A minibinder against a MalT-like TPR domain

A methionine on one of the target's helices lies at the heart of this site, with other hydrophobic side chains beside it and lysines and arginines around the rim. The target is a MalT-like TPR region domain-containing protein from unclassified Euryarchaeota, and the binder is an 84-residue helical miniprotein. Nothing here was measured: structures and binding effects alike are computational predictions.

Target: MAYGLIGVSGDYAEKGMLREALDSAEKGLSLAEQLDEKLLISLSHNNMGVIMGKKSLWEKADECFNTSIRIASEIGGIERLANAHVDYAKMLKEKGDLREAKTQYRNALKGYMKIGNKMKIKEIMYDLAGIERKV

Starting binder: SQREARLSLLDTIDNSPVSDELWEIAVYFAKRYKDNGGLSEDDKQQIRDELRKLVDENPDFDMTEDEIDEFAENLLEFSKSVYD

Backbone model:
Amino acid sequence: MAYGLIGVSGDYAEKGMLREALDSAEKGLSLAEQLDEKLLISLSHNNMGVIMGKKSLWEKADECFNTSIRIASEIGGIERLANAHVDYAKMLKEKGDLREAKTQYRNALKGYMKIGNKMKIKEIMYDLAGIERKV
Amino acid sequence: SQREARLSLLDTIDNSPVSDELWEIAVYFAKRYKDNGGLSEDDKQQIRDELRKLVDENPDFDMTEDEIDEFAENLLEFSKSVYD
Repeated sequence: MAYGLIGVSGDYAEKGMLREALDSAEKGLSLAEQLDEKLLISLSHNNMGVIMGKKSLWEKADECFNTSIRIASEIGGIERLANAHVDYAKMLKEKGDLREAKTQYRNALKGYMKIGNKMKIKEIMYDLAGIERKV
Repeated sequence: SQREARLSLLDTIDNSPVSDELWEIAVYFAKRYKDNGGLSEDDKQQIRDELRKLVDENPDFDMTEDEIDEFAENLLEFSKSVYD
């Protein structure tokens, strides 16, 4: 139930249906909290951060991503944590905060290098190479 | 092994007082590997020269010549593991 609501939220966000996306994410978060499913709570905050970033609500997006990161870190969810860092980096890149985007990409890369996720390493290396030189 | 090279590279960078600079070296030369289909002897020498420069400029950071060579080799193996 909670995972399905979080997945639907992502689908709505891709379609630009941001109100529906946020509604689904909030319902998914409420259920994840009732069940004390920490990984799903972290993922819910991550998806809300993505939605807030798409609305250019930068402060709210920062809060959501930092909450997601804190929870993933506390439970030792290396992959969940790396995923959160990637999504936050992408939002920061779109915001134009390239210095902080670089920091978040490096944090994600650290996690994926520990896991050995080659696809994610390749993706992040590509993104980092595009912004490592200061503009 | 590629796993060993990746983890050794990460350990070196993450535990360093010049971690940011080492990341920039690693990303730059991994991109050159991707773009050129490998690293030339000039590229490998440039990696070593950049590392020596960091040692010279940073009193809290040191690498032996063997450690410099190992970093360059691990970076090559890492690049192969990502792009090959």

Below, residues numbered above 100 belong to the target and the rest to the binder. That methionine is M113, initially contacted by the binder's R6, L10, W23 and F78. V27 lies against M125, L128, A129 and E132, while D14, D20 and E24 form salt bridges along the basic rim. Each step modifies the reference, meaning the best design so far, and is compared with it.

Predicted binding after S81->Y is far worse than that of the reference. In helix 4, the serine only grazes K118, whereas the tyrosine packs against it. The added contact does not explain the loss, though a large ring may be hard to accommodate here.

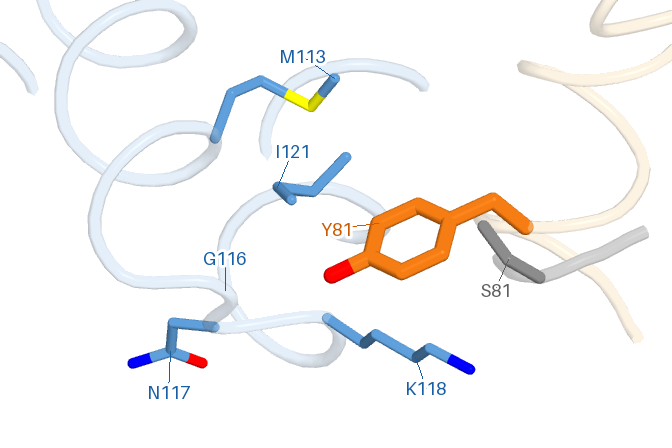
S81->Y near target M113, K118 and I121, with the old side chain gray, the new one orange and target residues blue. Throughout, dashed lines are the polar contacts of just the one model drawn; the text goes by what most predictions agree on, which may be fewer bonds.

With Q2->K, computed binding drops sharply. The glutamine at the start of helix 1 brushes K118, but the lysine finds no stable partner, and V27 loses E132. An extra positive charge near a target lysine is plausibly unwelcome.

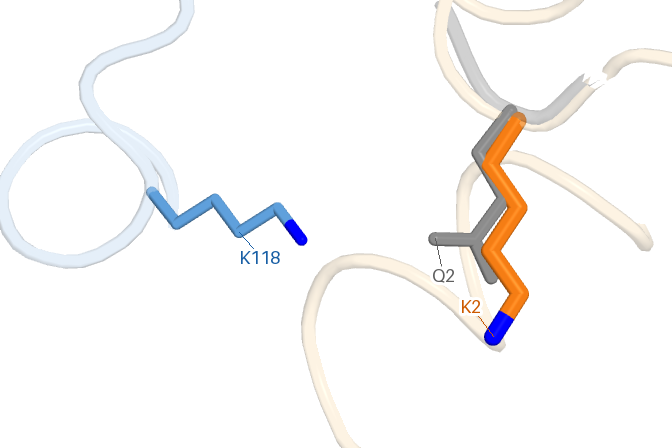
Q2->K with target K118.

Our model suggests that L10->V/F78->L hinders recognition of the target. V10 keeps the leucine's contacts with K110, M113 and K114, while L78 retains M113 and M125 but no longer reaches I121. Helix 1 gains contacts elsewhere, and V27 loses M125 and E132. Smaller side chains probably fill the hydrophobic patch less well, though the two effects cannot be separated.

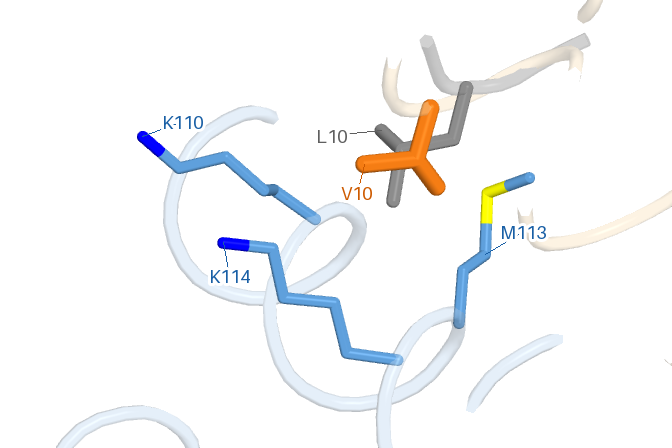
L10->V with target K110, M113 and K114.

After E24->I, binding is expected to be much weaker than the reference's. This helix 2 glutamate bridges to K102 and R106, despite lying near the like-charged E132. Isoleucine gives up those bridges and only skims its surroundings, so a hydrophobic group seems a poor trade in this charged corner.

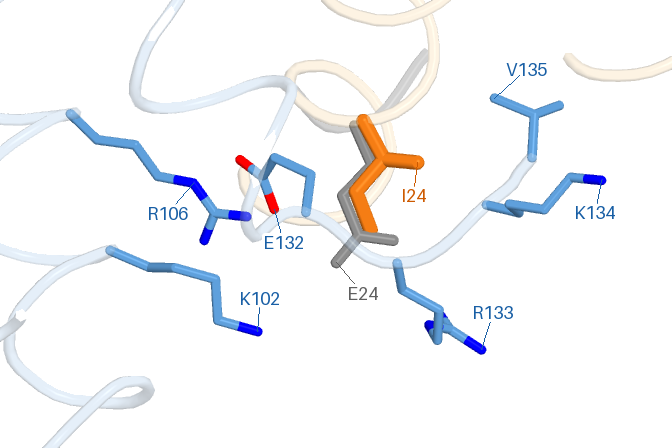
E24->I among target K102, R106, E132 and R133.

K31->W sends predicted binding steeply down. Further along helix 2, the lysine rests on A129; the tryptophan keeps that contact and adds R133, while V27 loses E132. That last contact has vanished in several unrelated variants, so the contacts offer no clear explanation.

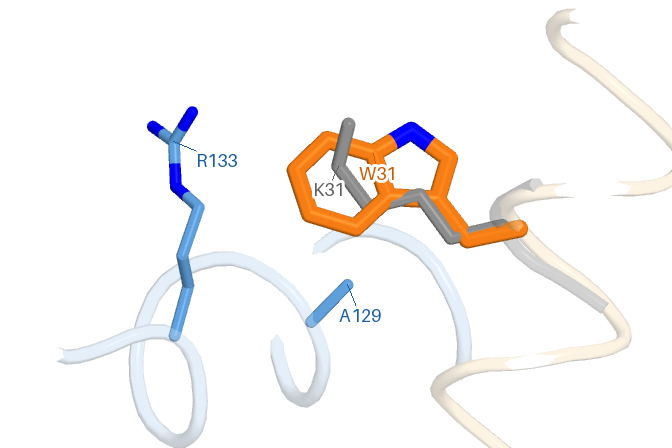
K31->W with target A129 and R133.

The model suggests that D14->S impairs recognition. The aspartate in helix 1 packs against K110 and forms a salt bridge with it, whereas the short, neutral serine hardly reaches it. Losing the charge pair is the likely cost.

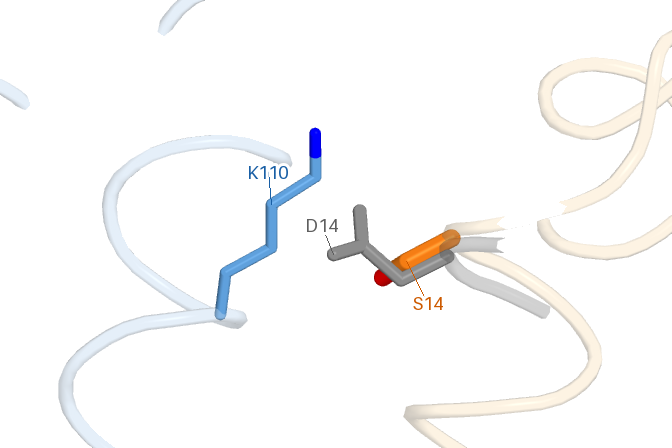
D14->S with target K110.

Modelled binding after A26->F is better than that of the reference. The helix 2 alanine scarcely reaches M125, but the phenylalanine packs against it, and aromatic rings pair well with methionine's polarizable sulfur. Elsewhere, L7 gains M113 and K114 and L10 gains L109, while L10 loses K114, W23 loses M113, and R6 loses its hydrogen bond to the M113 backbone. The ring probably fills unused space beside the hydrophobic patch. This design becomes the reference.

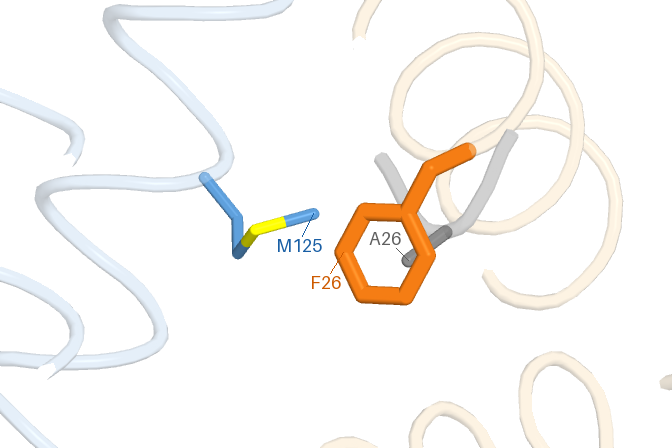
A26->F with target M125.

For E50->K/V82->D, computed binding falls a long way. In helix 3, position 50 loses a faint contact with V135. In helix 4, V82 packs on I121 and K122, but the aspartate makes only glancing contacts, and F26 comes off M125. A carboxylate beside I121 is a reasonable suspect, although the charge reversal at 50 may contribute.

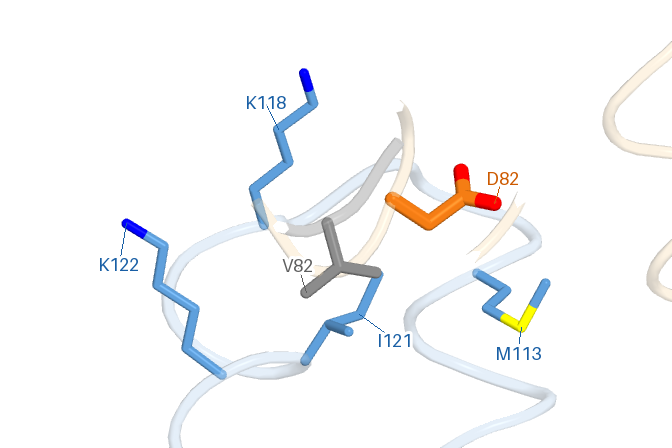
V82->D with target M113, K118, I121 and K122.

Our model indicates that S81->F/D84->G strongly hinders recognition. F81 packs on K118 and hydrogen-bonds to it through the backbone, while the terminal residue, now glycine, loses its own backbone bond to that lysine. The result echoes the tyrosine at 81, though here losing the aspartate could matter too.

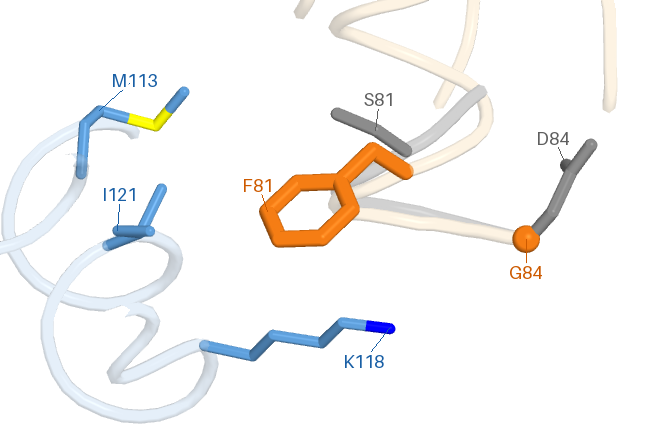
S81->F/D84->G near target M113, K118 and I121.

Binding after W23->E is predicted to be far poorer than the reference's. The helix 2 tryptophan covers R106 and L109. Glutamate contacts K102 and forms a salt bridge with R106, but leaves L109 and sits near the negative E132, while D20 loses its own bridge to R106. A charge pair apparently cannot replace a broad ring lying across arginine and leucine.

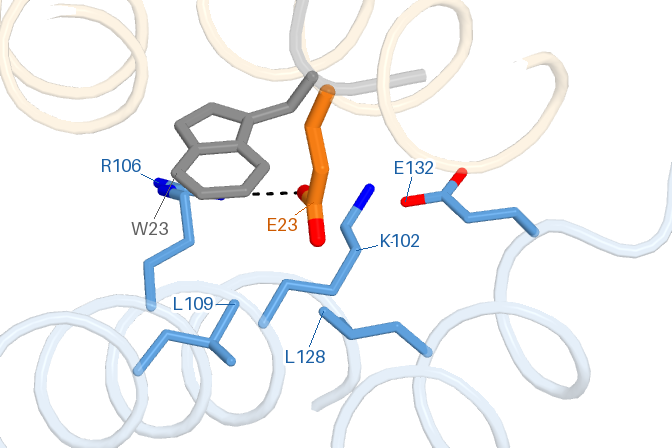
W23->E with target K102, R106, L109 and E132.

D11->E/F78->V brings a large fall in predicted binding. In the reference, D11 pairs with K110 and F78 spans M113, I121 and M125. The variant cannot be placed reliably, so its contacts are unknown. Shrinking the ring is the more drastic chemical change, but neither substitution is isolated.

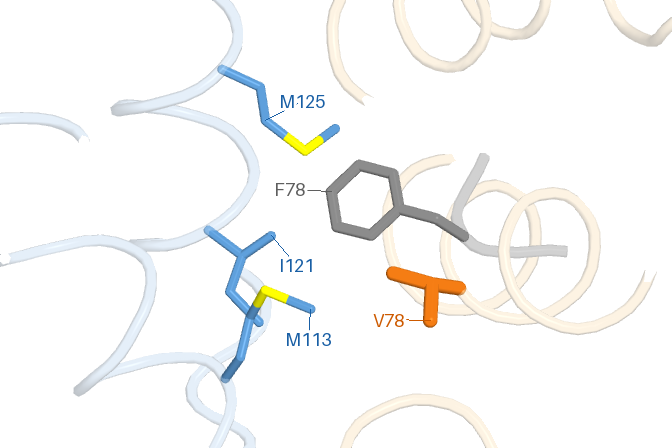
F78->V with target M113, I121 and M125.

The model suggests that A30->W/D84->E severely disrupts recognition. Beforehand, A30 in helix 2 just touches M125 and the D84 backbone bonds to K118; afterwards, no dependable binding mode emerges. Tryptophan may be too big for this spot, one turn from F26, though that is conjecture.

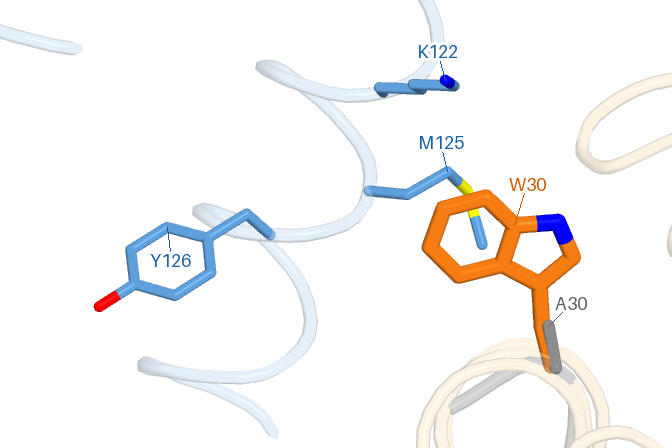
A30->W, laid onto the earlier design's pose, with target K122, M125 and Y126.

Expected binding after R3->W/D14->I is far below that of the reference. R3 in helix 1 lightly touches the stretch from M113 to G116, and D14 pairs with K110. Again the variant's position is uncertain. Isoleucine cannot make that salt bridge, which fits the serine result, but the tryptophan may share responsibility.

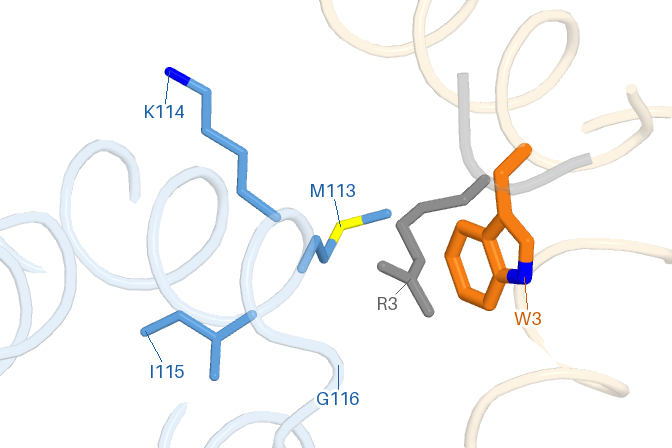
R3->W, laid onto the earlier design's pose, with target M113, K114, I115 and G116.

With L7->V/F78->L, modelled binding is down substantially. In helix 1, V7 keeps M113 and K114 but loses the leucine's contact with K110. L78 holds only M113, giving up I121 and M125. Every design with a smaller residue at 78 has fared worse, though always with a second substitution present.

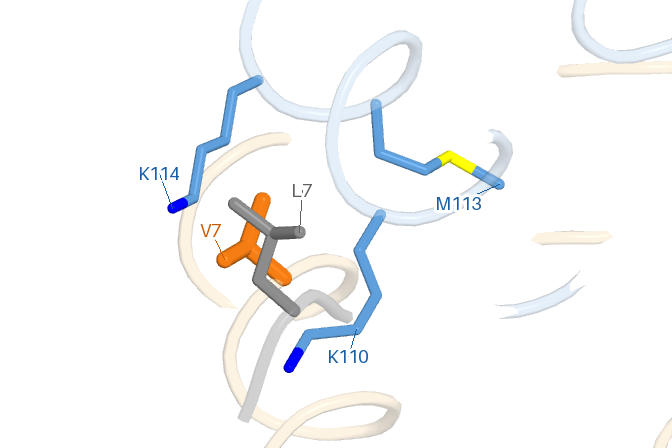
L7->V with target K110, M113 and K114.

Our model suggests that L7->Q/Y28->D greatly weakens recognition. Glutamine abandons the leucine's packing on K110, M113 and K114, and the aspartate in helix 2 loses the tyrosine's contact with V135. The D11 bridge to K110 also goes, although R6 regains its hydrogen bond. Stripping nonpolar surface from both ends of the interface is the likely problem.

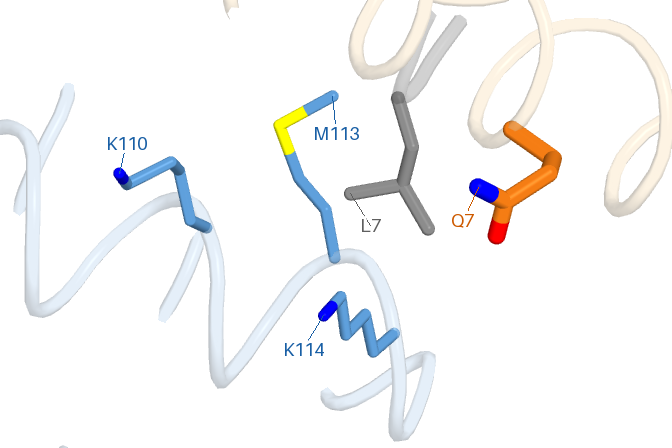
L7->Q with target K110, M113 and K114.

Predicted binding after R6->G/M63->F is better than that of the reference. R6 packs on M113, which glycine only grazes, and loop position 63 has no lasting target contact as either residue. F26 gains L109 and Y83 gains K122, while L10 loses M113 and D11 loses its bridge to K110. Removing an arginine near a basic surface might help, or F63 might act through the binder's fold; the contacts do not settle it. Both substitutions are kept.

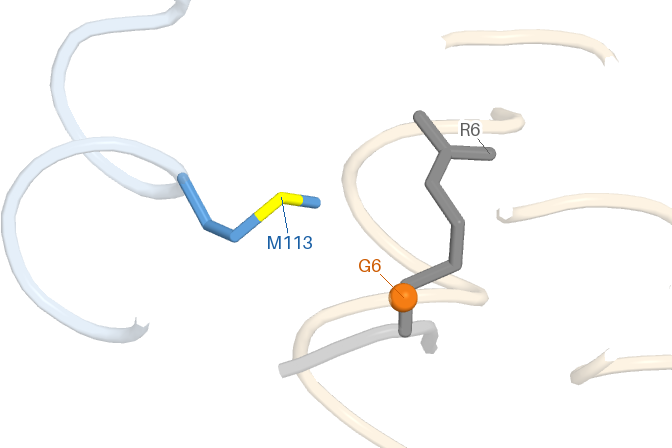
R6->G with target M113.

That design is the best overall. It carries R6->G/A26->F/M63->F, has a confidently modelled interface, and is predicted to bind far better than the starting binder.

Final binder: SQREAGLSLLDTIDNSPVSDELWEIFVYFAKRYKDNGGLSEDDKQQIRDELRKLVDENPDFDFTEDEIDEFAENLLEFSKSVYD

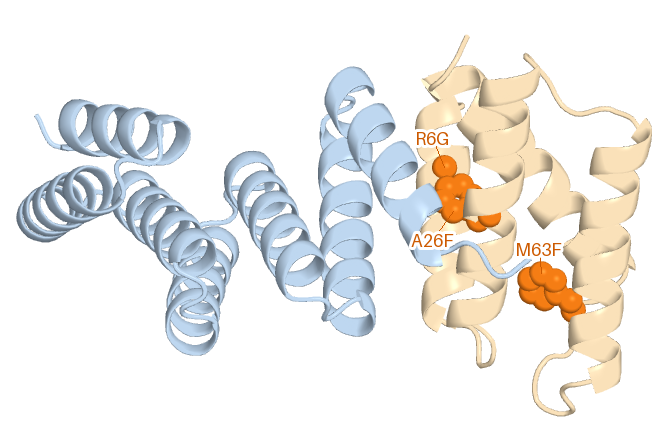
The final complex, with the target pale blue, the binder pale orange and side chains that differ from the start as orange spheres.

The predictions favor a binder that covers the target's L109, M113, I121 and M125 with substantial hydrophobic side chains. The clearest evidence is for phenylalanine at binder position 26, against M125, and tryptophan at 23, across R106 and L109. Paired substitutions also support keeping phenylalanine at 78, leucines at 7 and 10, and valine at 82. Around this patch, the predictions favor acids facing the basic rim: D14 at K110, the untested D20 at R106, and glutamate over isoleucine at 24, although the salt bridges of E24 are absent from the final model.

The changes to avoid, on these predictions, are shrinking the central hydrophobic residues or making them polar, neutralizing the acids at 14 and 24, and placing a lysine at 2, near K118. Extra bulk at the edges is also disfavored, since aromatic rings at 31 and 81 add contacts yet lower computed binding. The ring at 26 differs in meeting the hydrophobic center of the site.